# A nanobody against a Piscirickettsiaceae cytochrome c

A loop tryptophan, with leucines nearby and charged helical residues beyond, marks this site on a class I cytochrome c from Piscirickettsiaceae. The binder is a 125-residue nanobody.

Target sequence: MKLLVLLLTSLNLVACSSKDNLFEVNDPTKRWYSSNDVKTGQHLFKQHCAVCHGEEAQGVVTDWKQPLVDGHYPAPPLNGTAHAWHHSLNGLNRTILQGGIPLGGTMPAFKNKLTPEERLQAIAYFQSFWSNKIYQAWLERGGLKNDR

Starting nanobody: EVQLVESGGGLVQPGGSLTLSCAASGFTFRVYPMAWYRQAPGKKRELVAGISFLGITDYMDSVKGRFTISRDNAKNSVYLQMNSLRAEDTAVYYCATDTDEENIGPEDFENFDLWGQGTLVTVSS

Here is the predicted structure of the unmutated complex.
Amino acid sequence: MKLLVLLLTSLNLVACSSKDNLFEVNDPTKRWYSSNDVKTGQHLFKQHCAVCHGEEAQGVVTDWKQPLVDGHYPAPPLNGTAHAWHHSLNGLNRTILQGGIPLGGTMPAFKNKLTPEERLQAIAYFQSFWSNKIYQAWLERGGLKNDR
Amino acid sequence: EVQLVESGGGLVQPGGSLTLSCAASGFTFRVYPMAWYRQAPGKKRELVAGISFLGITDYMDSVKGRFTISRDNAKNSVYLQMNSLRAEDTAVYYCATDTDEENIGPEDFENFDLWGQGTLVTVSS
Repeated sequence: MKLLVLLLTSLNLVACSSKDNLFEVNDPTKRWYSSNDVKTGQHLFKQHCAVCHGEEAQGVVTDWKQPLVDGHYPAPPLNGTAHAWHHSLNGLNRTILQGGIPLGGTMPAFKNKLTPEERLQAIAYFQSFWSNKIYQAWLERGGLKNDR
Repeated sequence: EVQLVESGGGLVQPGGSLTLSCAASGFTFRVYPMAWYRQAPGKKRELVAGISFLGITDYMDSVKGRFTISRDNAKNSVYLQMNSLRAEDTAVYYCATDTDEENIGPEDFENFDLWGQGTLVTVSS
């Protein structure tokens, strides 16, 4: 009892021939990132980002919209409660790569600290806190489009 | 060293099939788009098929349903399965990507800066 199981497994391969990608562009429950991206991203985020953004991307100050004593703004939350979802995936990548200092902010550049894959994984981690409603709004704004 | 190396070109009869391969090295393959271009003698180079880092594909109209682009991130490779080949598919085929870290994951396949040497496909009766 025998070889019939192998025939059933080959029939299941026909169902896998949908040839669609692992995510669905308009489905906020089928996100661009894997669970491994989030797991690796959590480690990277805690090491490089959490001191300013909070360990769960919630921010570290109560009123992030008010400047600090030195006139600089604190790091905003990245968990979907602030404005991170207004930026495309590649826009978020550029911000991590270049930092905020050229634009008058205080975020350092991570070009020499994080690889391209590690930057995407850090983004995956903080996006994992976005509600499906926020993630869907992000997709509708072109979150996965090239914004050059 | 950063490079793309195509293989699998050759002579095939109309209606035949070929699989092209492109091996990438020296960069983080997984996060970059890949594309196949072709150039026939006396013609402009044209996009044949592209695949994003997320696996979203795009095809020129004349190859839809005949050609399939795929990628294998574990092998740092991109493939073009070409079926139902026609004489007009005769060209040098090039693998390409954009290595600009500011533009990882683009959805358009223009302005690529890294190209392979090309592999010749000849479809002849």

Every structure and every effect on binding here is computed rather than measured. Numbering runs sequentially along each chain, not by an antibody scheme.

At the outset, the nanobody's CDR2 lays Phe53 and Leu54 against that tryptophan, target Trp32. In CDR1, Arg30 forms salt bridges with target Asp37 and Glu117, while CDR3 follows the target helix bearing Asn90, Asn93 and Arg94. Each mutant is built on the best design so far, the reference.

## 1. I104N

Ile104 in CDR3 rests against target Asn93, Pro116 and Leu120, with a backbone hydrogen bond to Asn90. According to the prediction, I104N makes the binder about equally good at holding the target, so the reference stays. Asn104 only grazes target Arg94, but the pose shifts and binder Glu102 pairs with target Lys111, perhaps offsetting the lost packing.

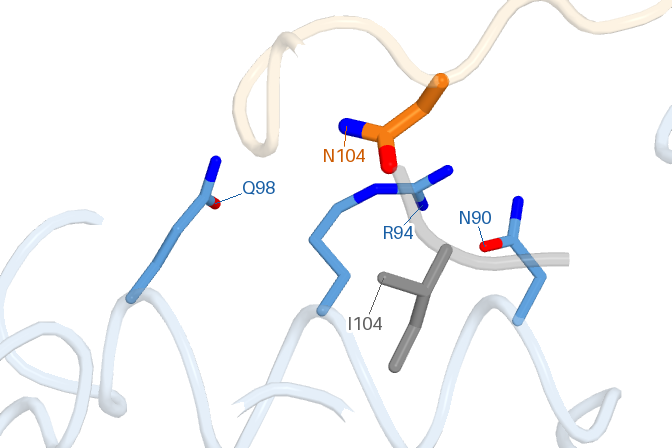
I104N near target Asn90, Arg94 and Gln98, with the old side chain overlaid in gray, the new one orange and target residues blue. Each close-up shows one of several predicted models, with close polar atoms joined by dashes; the text counts only contacts that most of the models share.

## 2. Y32F

The nanobody's Tyr32, in CDR1, just brushes target Pro116. Predicted affinity following Y32F turns out essentially unchanged, and tyrosine stays. Phe32 makes no lasting target contact, suggesting that the hydroxyl contributes little.

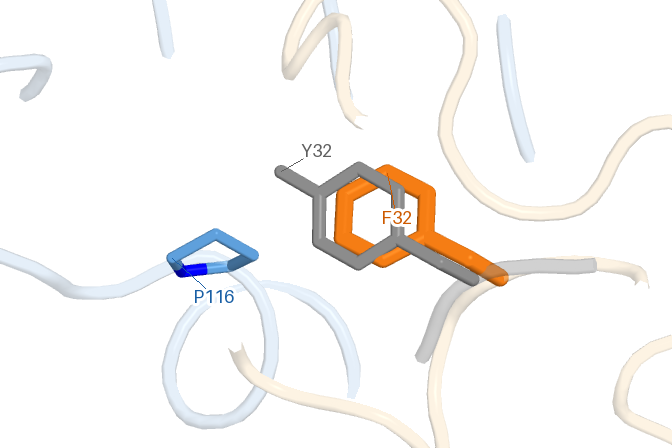
Y32F beside target Pro116.

## 3. I56Y+E102N+I104S

Alongside Ile104, this changes Ile56 in CDR2, which grazes target Phe23 and Val25, and Glu102, which hydrogen-bonds to target Asn90, Arg94 and Gln98. I56Y+E102N+I104S is predicted to be very unfavorable for binding. No reliable pose emerges. Disturbing two CDR3 contact residues together may be too much, though the bulky tyrosine could also matter.

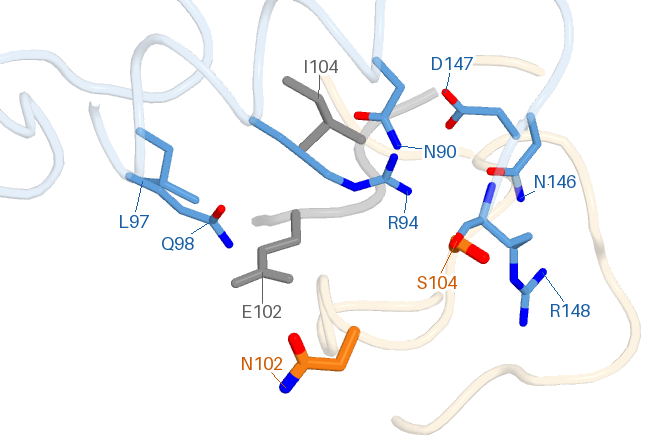
E102N and I104S overlaid on the reference pose, near target Asn90, Arg94, Leu97 and Gln98.

## 4. R30A+N103E+I104R

Here Ile104 changes with salt-bridging Arg30 and with Asn103, which lightly touches target Asn90, Arg94, Asn146 and Arg148. The mutant is expected to bind far less strongly than the reference. It cannot be placed with confidence; lost salt bridges and a charge facing a nonpolar patch are both plausible causes.

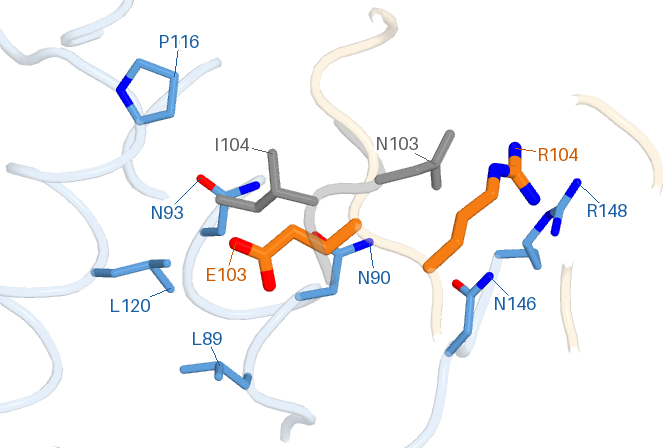
I104R and N103E overlaid on the reference pose, near target Asn90, Pro116, Leu120 and Arg148.

## 5. R30Y+I104L

Arg30 and Ile104 are replaced again, opposite the target's acidic pair and its Pro116 and Leu120 patch respectively. Relative to the reference, R30Y+I104L seems in the model to strongly disfavor complex formation. No dependable pose results. Since leucine is a mild change, the missing positive charge is the likelier, though unproven, cause.

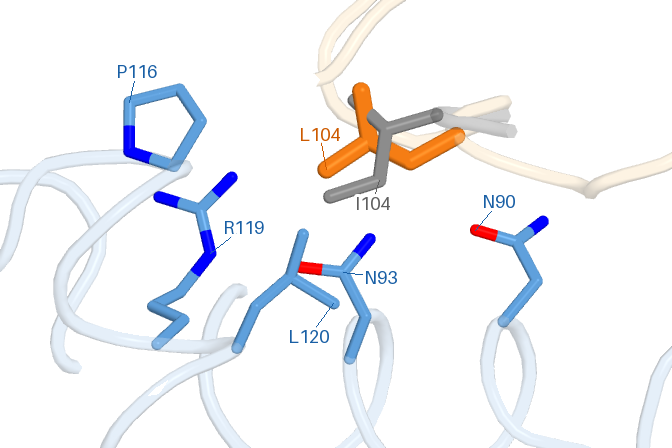
I104L among target Asn93, Pro116 and Leu120.

## 6. L54I

Leu54 sits against target Phe23, Trp32 and Leu144. Predicted binding after L54I is improved, and this mutant becomes the reference. Ile54 packs against Trp32 alone, while binder Glu107 now meets target Leu144 and binder Asp108 hydrogen-bonds to target Asn146. The β-branched side chain may seat the nanobody better, but its own contacts do not explain the gain.

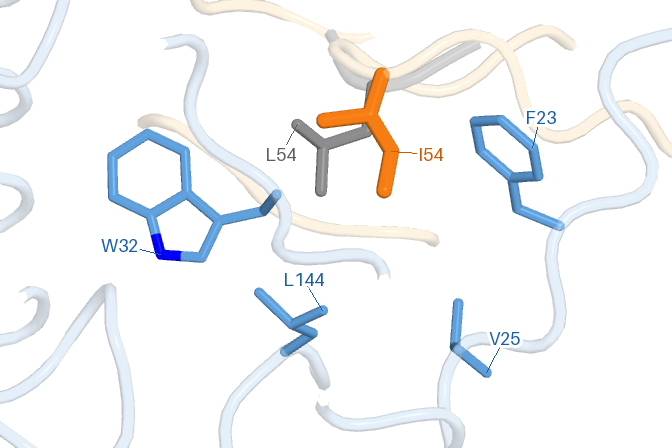
L54I with target Phe23, Val25, Trp32 and Leu144.

## 7. Y32S+I56T+I104T

Tyr32 skims target Pro116, Ile56 now leans on target Val25, and Ile104 retains its original partners. According to the prediction, Y32S+I56T+I104T makes the binder much worse at holding the target. There is no trustworthy pose to inspect, but these small polar residues may together give up too much hydrophobic surface.

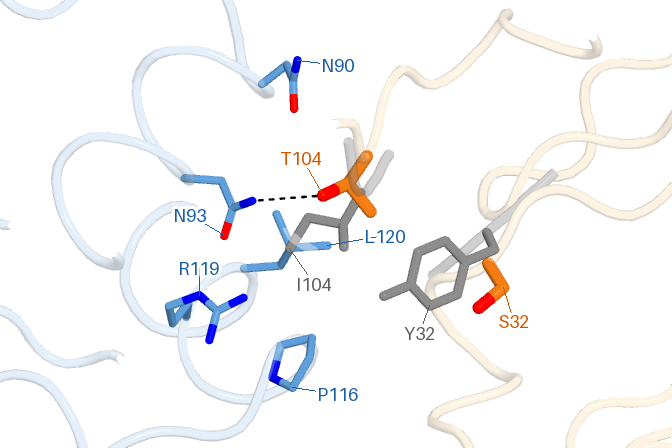
I104T and Y32S near target Asn93, Pro116 and Leu120.

## 8. V31Y+D108L+N111T

Val31 in CDR1 nestles against target Pro116, Glu117 and Leu120. In CDR3, Asp108 hydrogen-bonds to target Asn146, and Asn111 grazes target Arg148. Computed affinity following V31Y+D108L+N111T turns out far lower. The pose is uncertain; tyrosine may overfill the valine's niche, and leucine cannot replace the aspartate's polar chemistry.

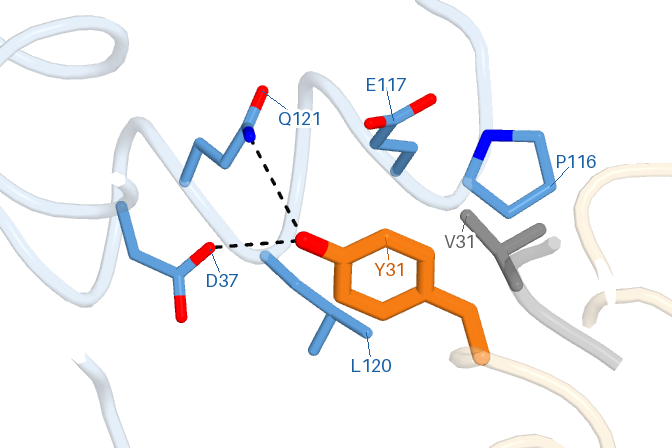
V31Y among target Pro116, Glu117, Leu120 and Gln121.

## 9. V31L+E110D

Val31 changes in that same niche, along with Glu110 in CDR3, which scarcely reaches target Arg148. V31L+E110D is predicted to be unfavorable for binding. Again no pose is convincing. Both substitutions are conservative, but valine is the more engaged residue, hinting that its niche has little spare room.

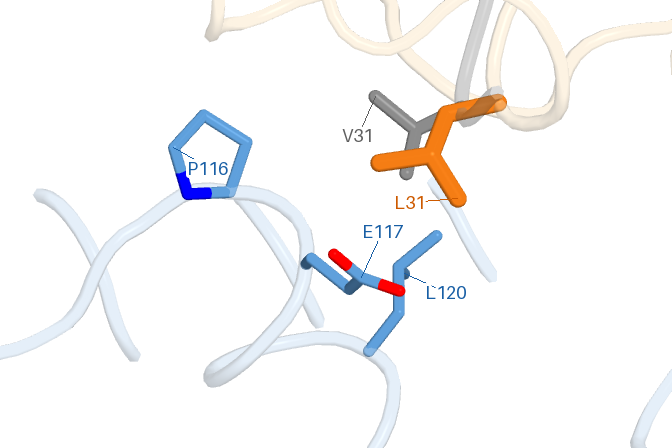
V31L beside target Pro116, Glu117 and Leu120.

## 10. I104H+G105V+E107M

Ile104 covers target Asn93, Pro116 and Leu120, Gly105 brushes target Leu89, Asn90 and Leu144, and Glu107 rests on that same Leu144. The mutant is expected to bind more strongly than the reference, and replaces it.

In a shifted pose, His104 keeps target Pro116 and makes a backbone hydrogen bond to Asn93. Val105 and Met107 both pack against target Asn90, the methionine adding a backbone hydrogen bond there and retaining Leu144. The added nonpolar surface may outweigh lost salt bridges to target Arg119 and Arg148, though no single substitution can be credited.

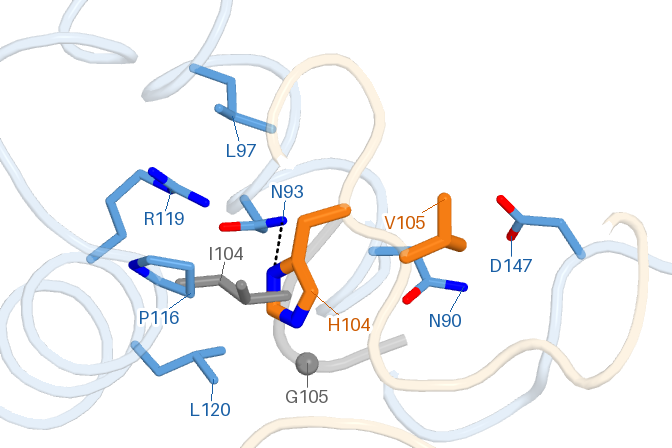
I104H and G105V, with the old binder overlaid, near target Asn90, Asn93, Pro116 and Leu120.

## 11. Y32R+E101A+E102Y

Glu101 lies against target Pro116, which Tyr32 skims, and Glu102 now only grazes target Leu97 and Lys111. Relative to the reference, Y32R+E101A+E102Y seems to sharply disfavor the modelled complex. No reliable pose is found. Removing two acids and adding an arginine may suit this basic stretch of the target poorly.

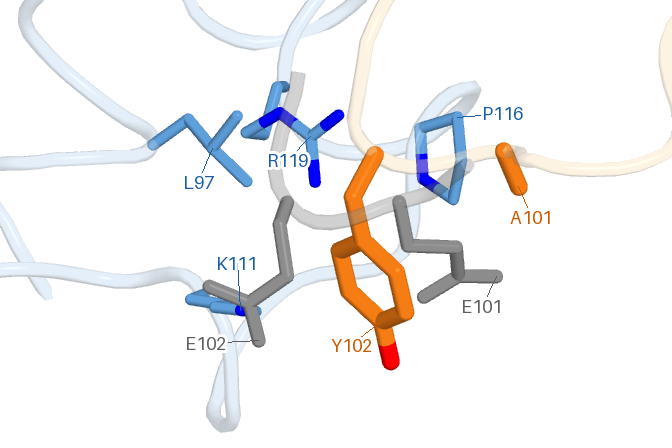
E101A and E102Y near target Leu97, Lys111, Pro116 and Arg119.

## 12. E102T+P106S

The loosely engaged Glu102 changes with Pro106, which lightly touches target Asn90, Asn93 and Leu120. Predicted binding after E102T+P106S is improved, and both substitutions carry forward.

The pose shifts again. Thr102 packs against target Leu97 and makes a backbone hydrogen bond to Arg94, while Glu101 recovers its bonds to target Asn93 and Arg119. His104 and Met107 lose their backbone hydrogen bonds. Ser106 hardly touches the target, so any contribution may come from freeing the loop of proline's constraint.

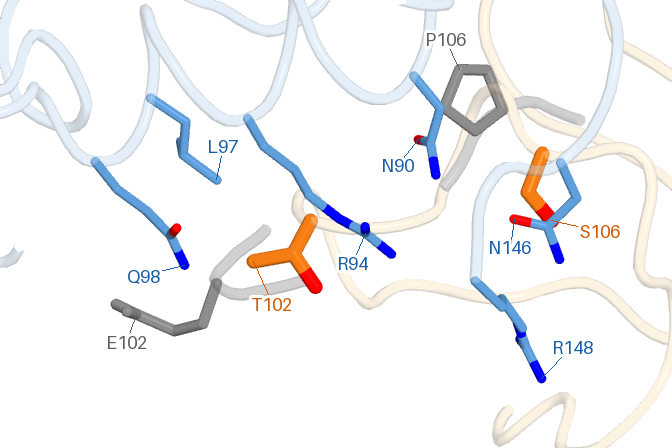
E102T and P106S, with the old binder overlaid, near target Asn90, Arg94, Leu97 and Asn146.

## 13. T102E+H104I+F112L

Thr102 holds target Arg94 and Leu97, His104 touches target Pro116, and Phe112 in CDR3 has no stable target partner. T102E+H104I+F112L is predicted to be unfavorable for binding. The restored Glu102 and Ile104 regain most of their original contacts, but Asn103 loses a hydrogen bond to target Asn90 and Val105 leaves target Leu120. Neighboring residues may compete for this surface, or Leu112 may support the loop less well.

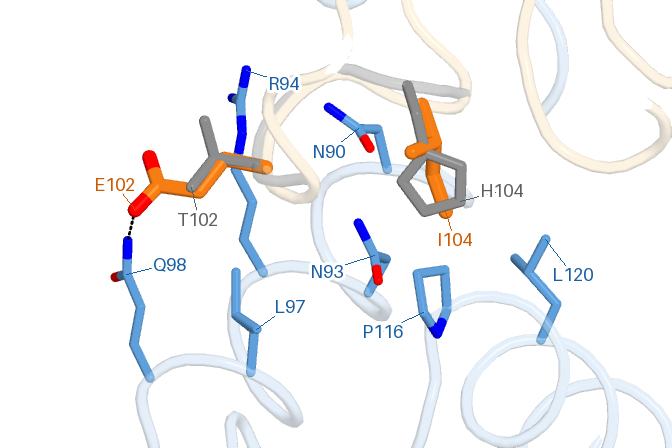
T102E and H104I near target Asn90, Arg94, Gln98, Pro116 and Leu120.

## 14. I54M+N103D

Ile54 now contacts target Trp32 and Leu144, and Asn103 hydrogen-bonds to target Asn90 and Arg94. Modelled affinity following I54M+N103D turns out much lower. Met54 trades target Trp32 for Phe23, and Asp103 gains a salt bridge to target Arg94 as Thr102 loses its backbone bond there. Either loss could matter, and the new charge pair apparently does not compensate.

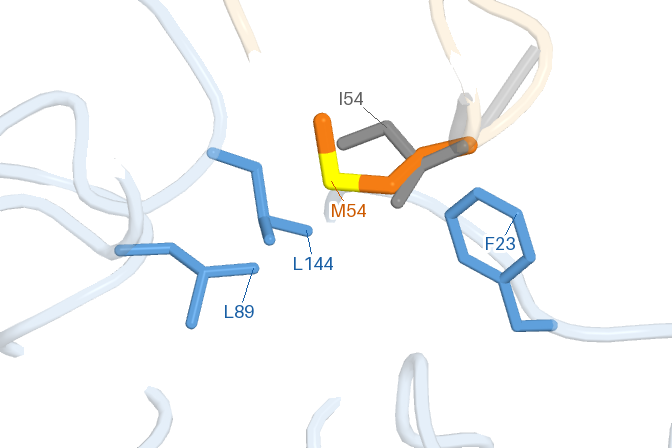
I54M, with the old binder overlaid, near target Phe23, Leu89 and Leu144.

## 15. S106L

Ser106 only brushes target Asn90 and Asn146. The S106L mutant is expected to bind less strongly than the reference. Leu106 packs against Asn90, but binder Thr102 and Asn103 both lose hydrogen bonds to target Arg94, suggesting that the extra bulk nudges the loop off the helix.

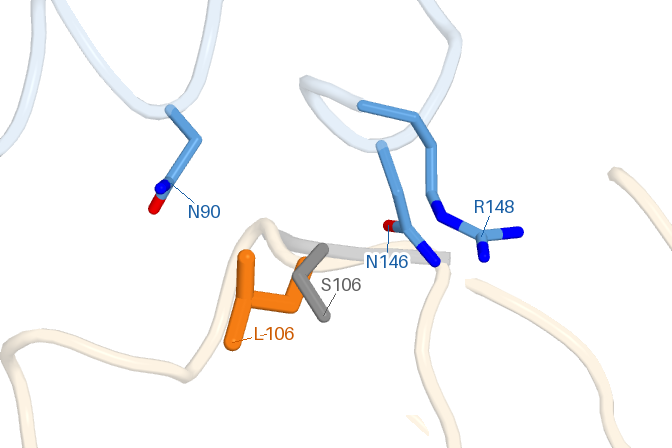
S106L beside target Asn90, Asn146 and Arg148.

## 16. I54L+T102E+S106P

Starting residues return in place of Ile54 on target Trp32 and Leu144, Thr102 on target Arg94 and Leu97, and the lightly engaged Ser106. Relative to the reference, I54L+T102E+S106P seems to disfavor the predicted complex. The pose shifts: Leu54 regains target Phe23 and Pro106 meets target Leu120, but Glu102 makes only glancing contacts and Glu101 loses its hold on target Asn93 and Leu97. A looser grip on that helix is a plausible cause.

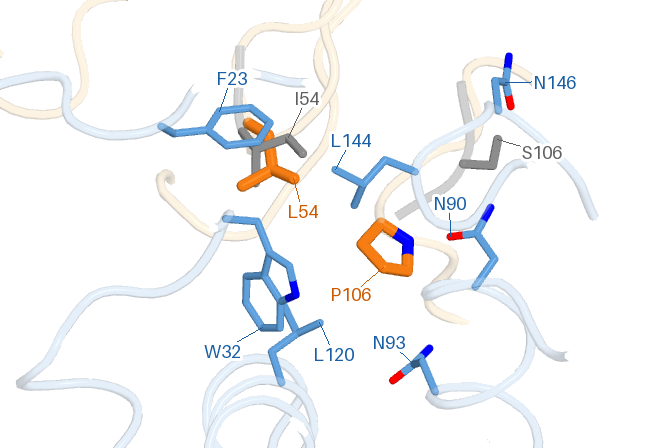
I54L and S106P near target Phe23, Trp32, Asn90, Leu120 and Leu144.

## What the target wants

The best design is mutant 12, carrying L54I+E102T+I104H+G105V+P106S+E107M. It is predicted to bind far better than the start, with moderate confidence in the interface.

Final sequence: EVQLVESGGGLVQPGGSLTLSCAASGFTFRVYPMAWYRQAPGKKRELVAGISFIGITDYMDSVKGRFTISRDNAKNSVYLQMNSLRAEDTAVYYCATDTDETNHVSMDFENFDLWGQGTLVTVSS

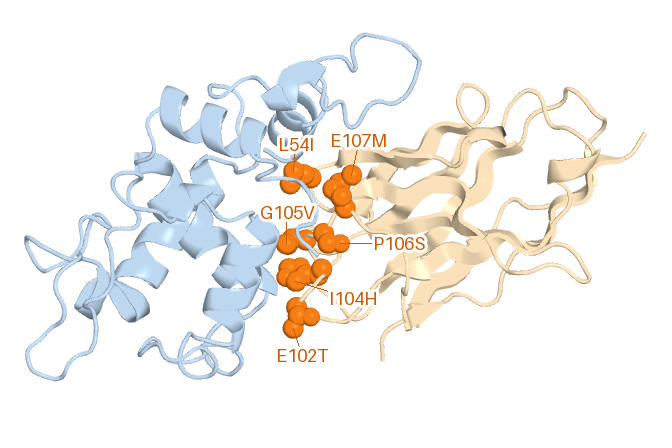
The final complex, with the target pale blue, the binder pale orange and side chains that differ from the start as orange spheres.

In CDR1, the predictions favor a positive Arg30 facing target Asp37 and Glu117, and a compact Val31 against target Pro116 and Leu120. In CDR2, they favor aromatic Phe53 and branched Ile54 on target Trp32; L54I is the only gain traced to a single substitution.

In CDR3, they favor an acidic Glu101 for target Arg119, and neutral, polar Thr102 and Asn103 hydrogen-bonded to target Arg94. His104 and hydrophobic Val105 cover target Pro116 and Leu120 respectively, Ser106 stays small, Met107 rests on target Asn146, and Asp108 pairs with target Arg148.

The predictions argue against leucine at binder position 106. Less certainly, because the substitutions come in groups, they argue against enlarging Val31, removing the charge of Arg30 or Glu101, or drawing residue 54 away from the target's tryptophan.